# Reshaping a minibinder for a STAS/SEC14 domain protein

The target is a STAS/SEC14 domain-containing protein from Planctomycetia.

Target sequence: MAIQLSENADAKLLDVRVSGKLTAEDYGSFEPAVEALISQVGKIHVLFVMHDFHGWEMGAVWEDIKFATKHCSDISKIAMVGDSNWEKWMAMICKPFTLSTVKYFDAADEAAAKAWLSEE

Starting binder sequence: SEREARRRELRRALRVLLRRLEKAKEAMKEDDDAEELYRRARDAFDHAREAVEDDEDGDDDVDDRLDRLERRLRRVASLMALIVEELRRQ

Modelled complex:
């Protein structure tokens, strides 16, 4: 499974774990849950954890762009947690507008990422 | 209107793609294949940006212009995917 999603509405947190290559089908399966959380709590924080992540299938890149443009004001913080190649994935996951703050953490620092998402 | 909302969405997608291209350029090393893919993606992006700037006049239906813009943006997104794949191999 390329994507796993869990949510904590009380913390306004979306936990997204990705591995392998994301497909357009993966976006179809997770987008409704994400949109439901946003509808429930408003702005959310995202923890985006990459483990052996190979990026996006070609069709999924366009789906990701569309998702980002629709929800650019619905996400306040993004903590990206990844392996030694995280800087190479920044090109595809960078903040689309000035409304979201993005911070990067090594895989060993996931707890620090969660702490940062909990800050004001 | 639905057309105006679509136009705004496509213009935002253009800005997202620009920022992602800028980040790809920063991540890029001395890799001729990645640089060629970037050049192609930037060229496709410039054509899409020109289409947005020319959105006022023409013989074409507004929907046809937005369809062409979306196809140009999809091409940029596809080239971005190839850039990321090439950078992963470094």
């Amino acid at each position: 499974m390329a994507i796993q999603l869990s949510e904590n509405a009380d913390a306004k947190l979306l936990d997204v774990r990705v591995s392998g290559k994301l497909t357009a089908e993966d976006y179809g399966s997770f987008e409704p849950a994400v949109e439901a959380l946003i509808s429930q709590v408003g702005k959310i924080h995202v923890l985006f954890v990459m483990h052996d992540f190979h990026g996006w299938e070609m069709g999924a890149v366009w789906e990701d762009i569309k998702f980002a443009t629709k929800h650019c004001s619905d996400i306040s913080k993004i903590a990206m947690v990844g392996d030694s190649n995280w800087e190479k994935w920044m090109a595809m996951i960078c903040k689309p507008f000035t409304l979201s703050t993005v911070k990067y953490f090594d895989a060993a620092d996931e707890a620090a990422a969660k702490a940062w998402l909990s800050e004001e | 209107s639905e057309r105006e909302a679509r136009r705004r969405e496509l213009r935002r997608a253009l800005r997202v793609l620009l920022r992602r291209l800028e980040k790809a350029k920063e991540a890029m090393k001395e890799d001729d294949d990645a640089e060629e893919l970037y050049r192609r993606a930037r060229d496709a992006f410039d054509h899409a940006r020109e289409a947005v700037e020319d959105d006022e006049d023409g013989d074409d239906d507004v929907d046809d212009r937005l369809d062409r813009l979306e196809r140009r943006l999809r091409r940029v997104a596809s080239l971005m995917a190839l850039i990321v794949e090439e950078l992963r191999r470094q």

Nothing here is measured in the laboratory: structures and binding effects alike are computed predictions.

## Trial 1: E9P/R20Q

On the binder's first helix, E9 grazes target T69, while R20 forms a salt bridge with target D64 and lies against I65 and C94. Is E9P/R20Q bad news for binding?

Yes, predicted binding suffers, and the binder has no dependable placement on the target. Proline may disturb the helix, and glutamine cannot supply a salt bridge, so either could be responsible. The starting design remains our baseline.

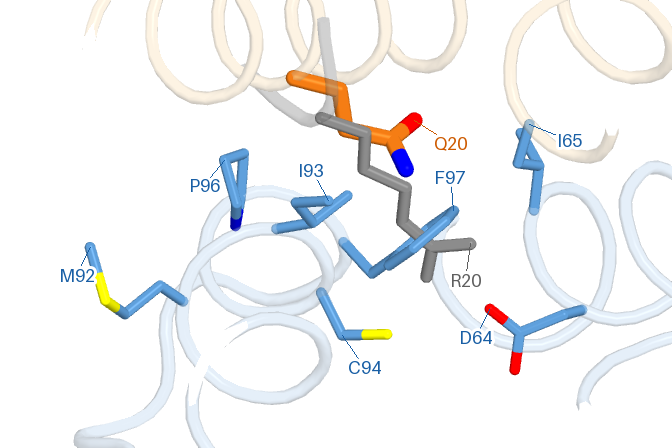
R20Q near target D64, I65 and C94, with the old side chain gray, the new one orange and target residues blue. Here and below, any dashes link polar atoms that lie close in one sampled model; only those that persist from model to model count as bonds in the text.

## Trial 2: D43S

Binder D43, on the second helix, has no lasting contact with the target. Would the D43S variant bind less well than the baseline?

No, it is predicted to bind about as well. Serine finds no steady partner either, which probably explains why losing the charge matters so little. We keep D43.

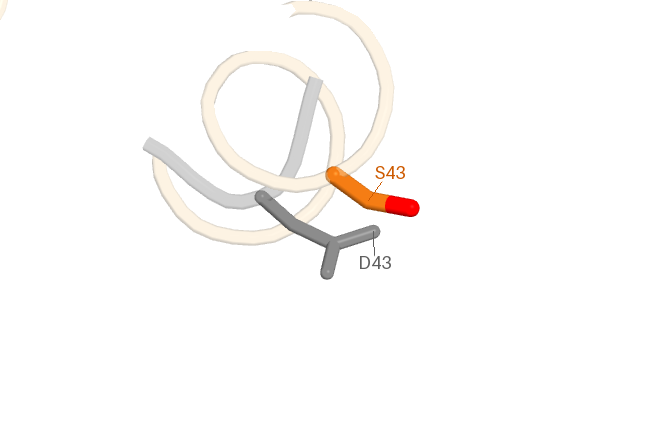
D43S, with no target residue near enough to draw.

## Trial 3: R74Y/Q90A

On the binder's third helix, R74 rests against target W62, and the binder's terminal Q90 brushes target K88. What does R74Y/Q90A do to recognition of the target?

Predicted recognition suffers, and no clear binding arrangement emerges. A rigid tyrosine may fit beside W62 less readily than a flexible arginine, though we cannot separate the two replacements. Neither is kept.

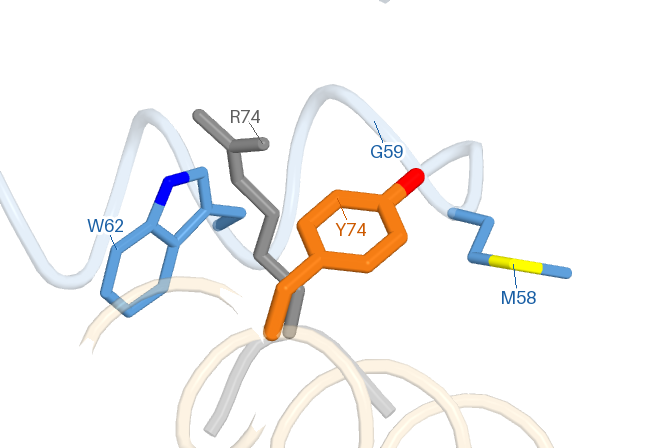
R74Y beside target M58, G59 and W62.

## Trial 4: E70L/M80N

Also on the third helix, binder E70 touches target W62, while binder M80 only just reaches target A91. Is the E70L/M80N variant a stronger or weaker binder than the baseline?

Weaker, by prediction, and its position on the target is uncertain. Asparagine supports helices less well than methionine, which might contribute, but there are no reliable contacts to explain the loss. The baseline stands.

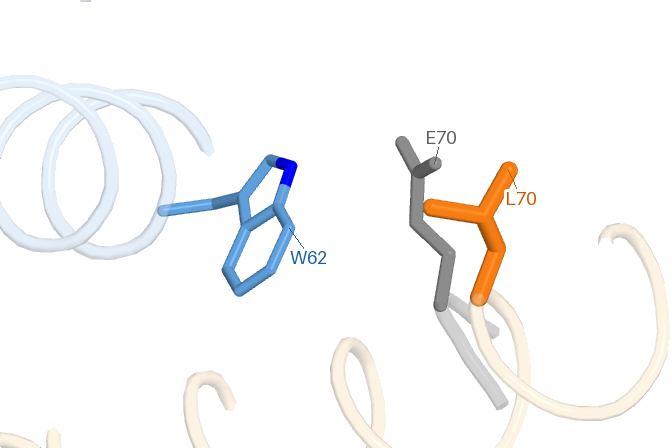
E70L beside target W62, with the variant overlaid on the baseline's pose.

## Trial 5: V84F

Near the end of the third helix, binder V84 touches target M92. Does V84F leave affinity unchanged?

No, predicted affinity rises sharply. The phenylalanine settles among target W56, M90, I93 and C94, and gains a backbone hydrogen bond with target W86. Its ring probably fills a hydrophobic pocket that valine is too short to occupy. This variant becomes the baseline.

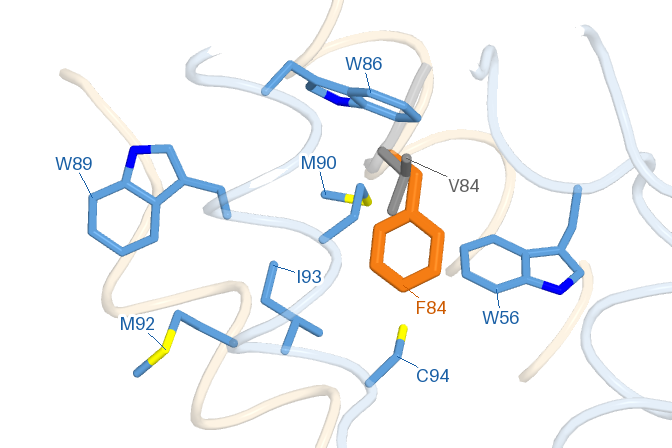
V84F among target W56, W86, M90, I93 and C94.

## Trial 6: A13R

Binder A13, on the first helix, sets its methyl group against target W62. Is A13R bad news for binding?

Yes, predicted binding suffers badly, with no convincing bound arrangement. Arginine may be a poor match because it brings positive charge to a largely hydrophobic spot near target K66. We stay with alanine.

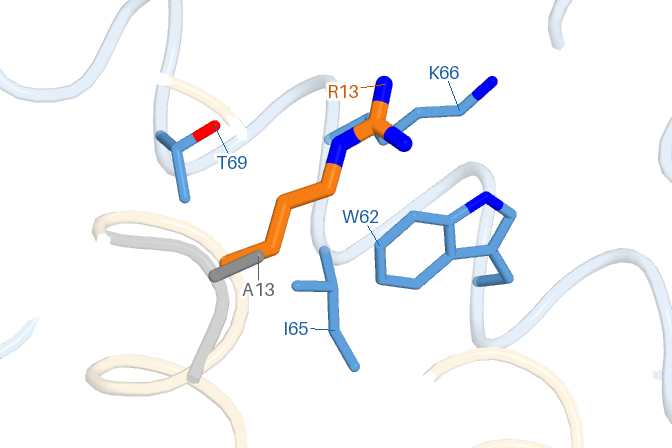
A13R overlaid on the baseline's pose, near target W62, I65, K66 and T69.

## Trial 7: E70Y/E85D

On the third helix, binder E70 lies against target W62, and binder E85 forms a salt bridge with target K21. Would E70Y/E85D bind less well than the baseline?

Yes, less well in the prediction. Both contacts survive, and binder A81 now reaches target V61, but binder L10 and V16 lose target W62 and T69, respectively. The bulky tyrosine may shift how the helices sit, although this pair alone cannot establish that. We discard it.

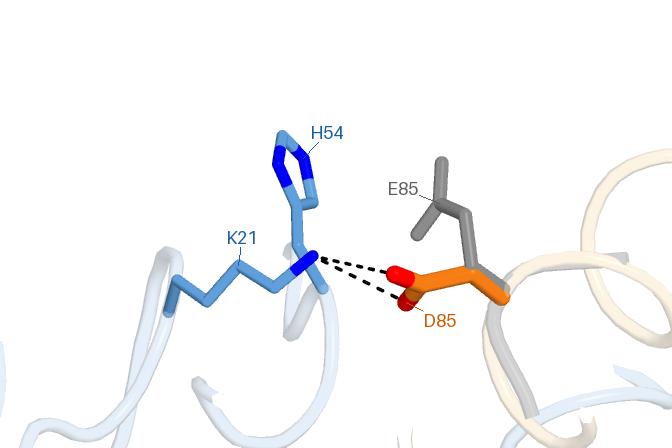
E85D near target K21 and H54.

## Trial 8: K23V

In the current baseline, K23 on the binder's first helix leans on target I93. How does K23V affect recognition?

Predicted recognition looks essentially the same. Valine touches target M92 as well as I93, while binder V16 loses target T69. Small gains and losses may cancel, and lysine's charge seems dispensable here. The baseline does not change.

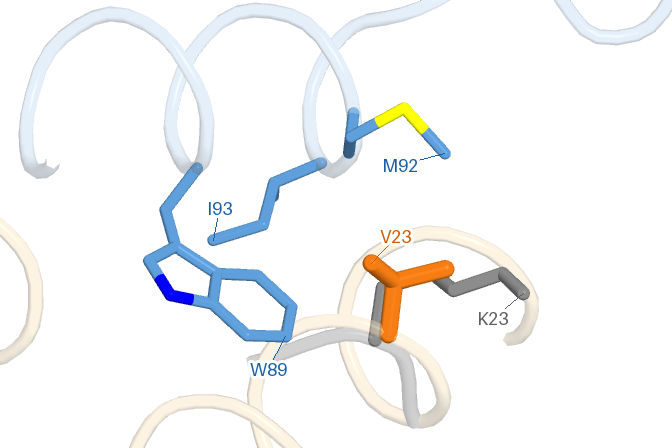
K23V beside target W89, M92 and I93.

## Trial 9: R19K/R20E

On the first helix, binder R19 rests on target F97. Its neighbour R20 pairs with target D64, touches I65, I93 and C94, and hydrogen-bonds to the C94 backbone. Does R19K/R20E make a stronger or weaker binder?

A much weaker one is predicted, with no trustworthy placement. Lysine preserves the charge at position 19, whereas glutamate at 20 would face the likewise negative D64. That reversal is the likelier cause, though it is not tested alone. Both arginines stay.

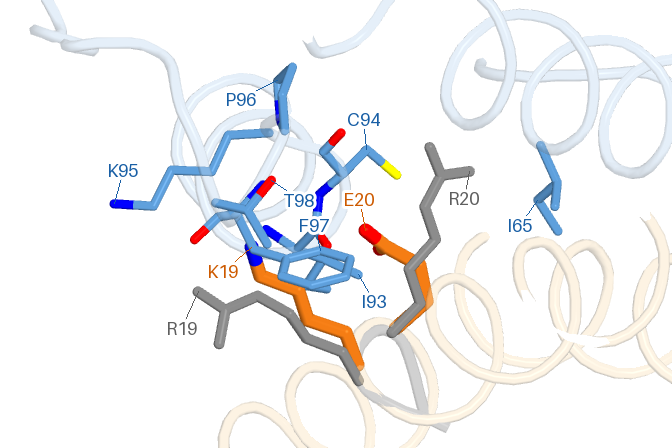
R19K/R20E overlaid on the baseline's pose, near target I65, I93, C94 and F97.

## Trial 10: L10V

Early in the first helix, binder L10 reaches target W62. Does L10V leave affinity intact?

No, predicted affinity drops. Valine makes no steady target contact, and binder V16 loses target T69. Since that second loss also accompanies the neutral K23V, valine's shorter reach or poorer fit in a helix is the more plausible explanation. We keep leucine.

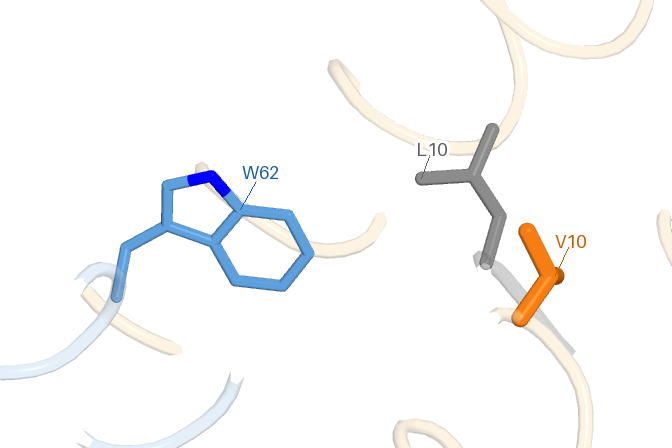
L10V next to target W62.

## Trial 11: A13W/F84Y

Binder A13 touches target W62, while binder F84 sits among target W56, M90, I93 and C94, with a backbone hydrogen bond to W86. Is A13W/F84Y bad news for binding?

No, good news: predicted binding rises. W13 spans target W62, K66 and T69. Y84 touches target V61, M90 and I93, giving up W56, C94 and the hydrogen bond. Elsewhere, binder A81 gains target V61 and binder L10 loses W62.

Tryptophan's broad surface may supply the gain, though neither replacement is isolated. Its acceptance also suggests that size alone is not the trouble with A13R. Both replacements enter the baseline.

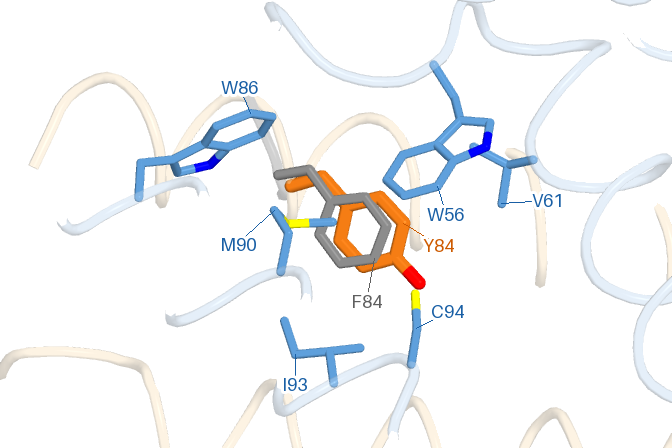
F84Y among target W56, V61, W86, M90 and I93.

## Trial 12: K23R/A27M/Y84F/L87M

On the first helix, binder K23 touches target I93 and binder A27 touches target W89. On the third, binder Y84 meets target V61, M90 and I93, while binder L87 skims target W86 and I93. Would K23R/A27M/Y84F/L87M bind less well than the baseline?

No, it is predicted to bind better. R23 lies along target I93 and K95 and hydrogen-bonds to both backbones. M27 covers target W89, M92 and I93, and M87 meets target M90 and I93. F84 recovers target W56 and the backbone bond with W86.

Flexible methionines plausibly mould to this hydrophobic patch while arginine secures its edge, but the credit belongs to the group. All four carry forward.

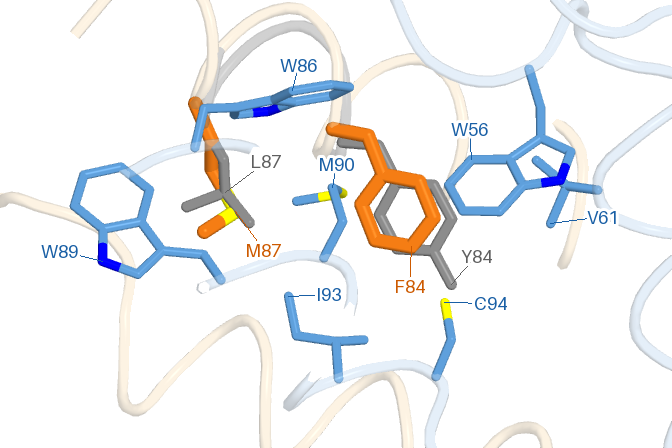
Y84F and L87M among target W56, V61, W86, M90 and I93.

## Trial 13: A81I

Binder A81, on the third helix, lies against target M58. What happens to recognition with A81I?

Predicted recognition suffers severely, and the binder finds no reliable seat. The helix probably approaches the target too closely here to admit a branched side chain, even a hydrophobic one. Alanine stays.

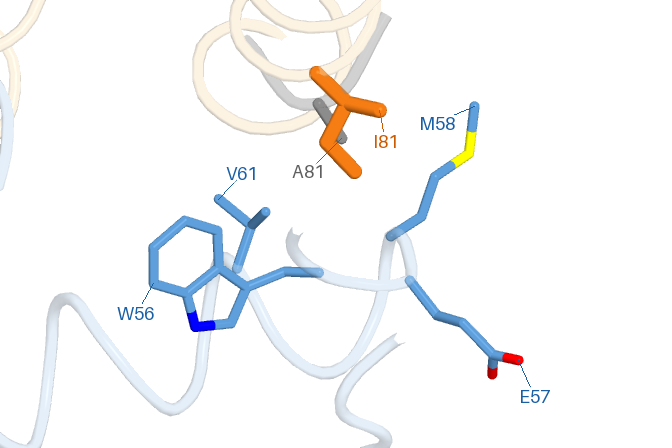
A81I near target W56, E57, M58 and V61.

## Trial 14: L17V/F84V

Binder L17, on the first helix, touches target I65. Binder F84 contacts target W56, V61, M90 and I93, with its backbone bond to W86. Is the L17V/F84V variant stronger or weaker than the baseline?

Far weaker, the prediction says. V17 still reaches I65, but V84 touches only target W86 and M90. Binder R23 loses its backbone hydrogen bonds, and binder M87 loses target M90. Given the large effect of V84F alone, removing the ring probably explains much of this, though L17V may contribute. We keep neither.

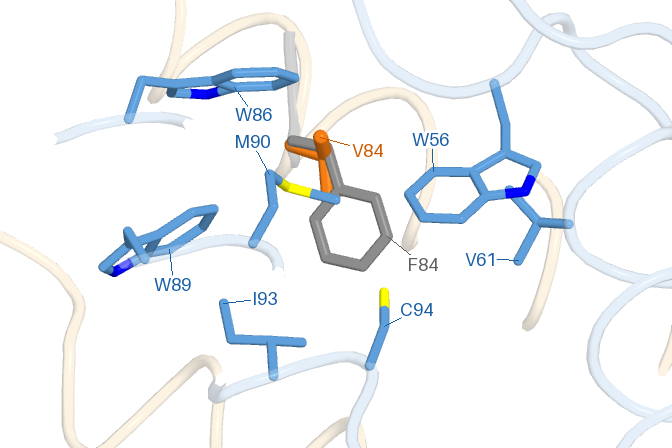
F84V among target W56, V61, W86, M90 and I93.

## Trial 15: L17K/E70R/R74H/A81S

Binder L17 meets target I65, binder E70 and R74 flank target W62, and binder A81 meets target M58. Does L17K/E70R/R74H/A81S spell trouble for binding?

Yes, predicted binding falls steeply, leaving no well-defined complex. Lysine and serine bring polar groups to hydrophobic contacts while the surroundings of W62 also change, so several causes are possible. The baseline holds.

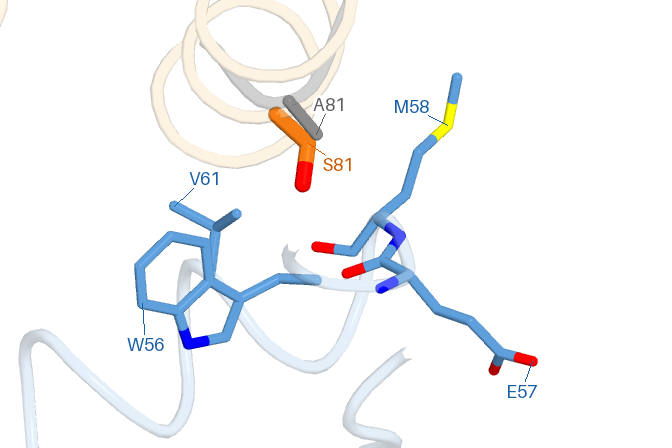
A81S overlaid on the baseline's pose, near target W56, M58 and V61.

## Trial 16: L17M/R20Q/R23I/L73F

Binder L17 and L73 touch target I65 and W62, respectively. Binder R20 pairs with target D64, and binder R23 bonds to the backbones of target I93 and K95. Would L17M/R20Q/R23I/L73F bind less well than the baseline?

Yes, it is predicted to bind far less well, and it cannot be placed with confidence. Losing both arginines probably removes polar anchors, and phenylalanine might crowd W62, but their shares are unknown. None carries forward.

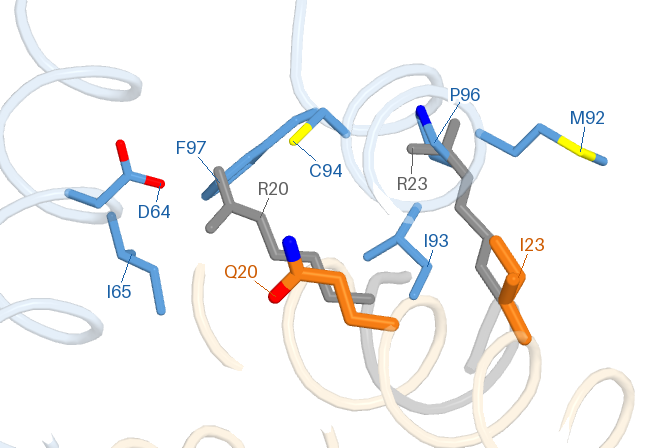
R20Q and R23I near target D64, I65, I93 and C94.

## Trial 17: A77Q

Binder A77, on the third helix, nestles against target V61 and W62. How does recognition respond to A77Q?

It deteriorates greatly in the prediction, with no credible docking arrangement. Glutamine is longer and more polar, and probably finds neither room nor hydrogen-bond partners where alanine's methyl group fits. We retain A77.

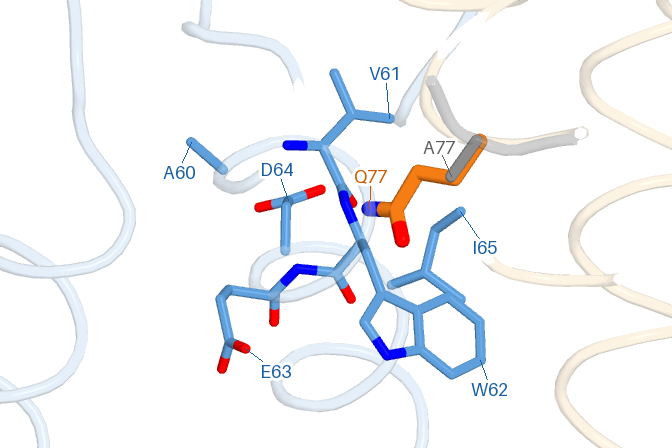
A77Q overlaid on the baseline's pose, beside target V61, W62 and I65.

## Trial 18: E85D

Binder E85 forms the third helix's salt bridge with target K21. Does E85D on its own give a stronger or weaker binder?

Neither: it is predicted to be about on par with the baseline. The salt bridge persists. Binder A24 gains target I93, and binder R88 hydrogen-bonds to target H54 and no longer sits close to the like-charged K21, while binder V16 loses target F97. Either acid apparently serves, which points toward E70Y as the likelier problem in trial 7. E85 stays.

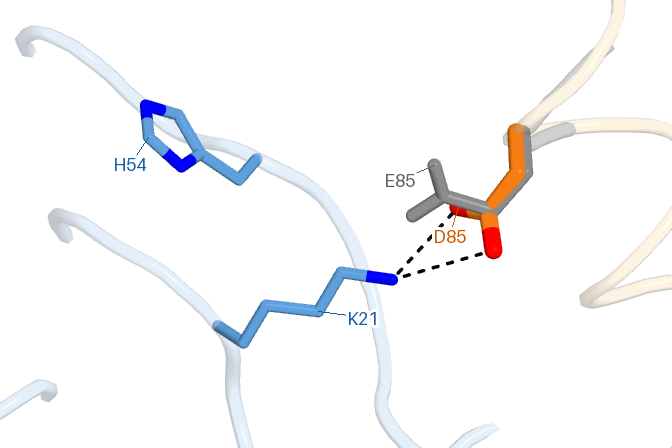
E85D alongside target K21 and H54.

## Trial 19: L17S/R20L/R74M/S78N

Binder L17 and R20 both touch target I65, with R20 also reaching target D64, I93 and C94. Binder R74 and S78 rest on target W62 and M58, respectively. Does L17S/R20L/R74M/S78N leave affinity intact?

No, predicted affinity drops sharply, and no dependable complex emerges. Serine offers less hydrophobic surface and leucine cannot pair with D64. Both are plausible causes, though the third-helix replacements may matter too. We set this variant aside.

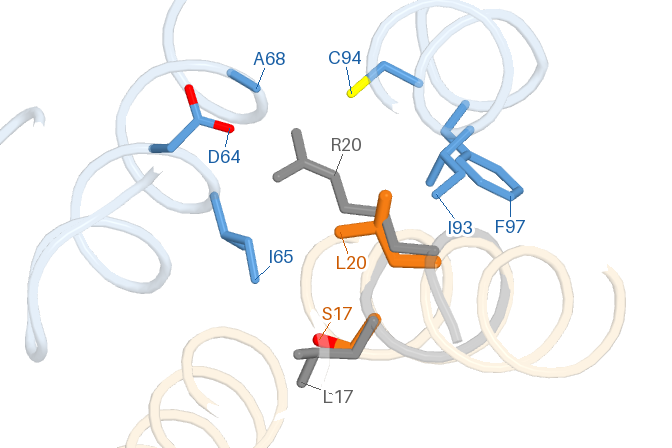
R20L and L17S near target D64, I65, I93 and C94.

## What this target wants from a binder

The best design overall comes from trial 12. It carries A13W/K23R/A27M/V84F/L87M relative to the start, and is predicted to bind far better, with a confidently modelled interface.

Final binder sequence: SEREARRRELRRWLRVLLRRLERAKEMMKEDDDAEELYRRARDAFDHAREAVEDDEDGDDDVDDRLDRLERRLRRVASLMALIFEEMRRQ

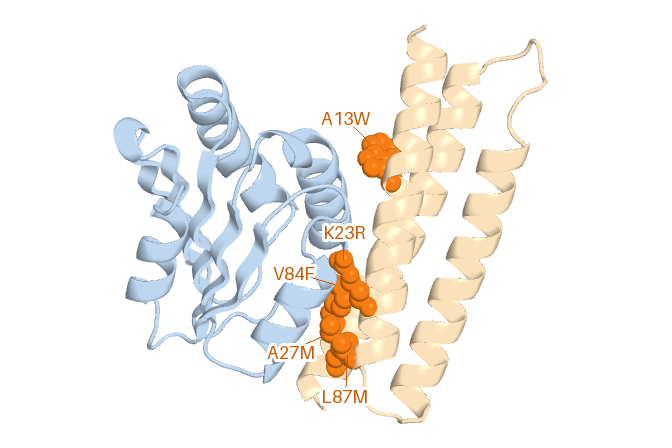
The whole final complex, with the target pale blue, the binder pale orange and side chains that differ from the start as orange spheres.

The predictions favor a binder whose first and third helices cover a largely hydrophobic surface. The clearest preference is an aromatic ring at binder position 84, where phenylalanine sits among target W56, V61, M90 and I93. Tryptophan at 13 and methionines at 27 and 87 extend the coverage, although their support comes from combined replacements. Leucine is preferred to valine at 10, and binder L17, E70, L73 and R74 maintain the packing around target I65 and W62.

Among polar contacts, the predictions favor keeping arginine at binder position 20 opposite target D64, though it is never replaced alone. Arginine at 23 can bond to the target backbone, and either acid at 85 pairs with target K21.

They disfavor glutamine at 77 and isoleucine at 81, where the close fit seems to call for alanine, along with arginine at 13 and a small side chain at 84. Extra bulk appears to help where the target has space to receive it, and to hurt where the helix already lies close.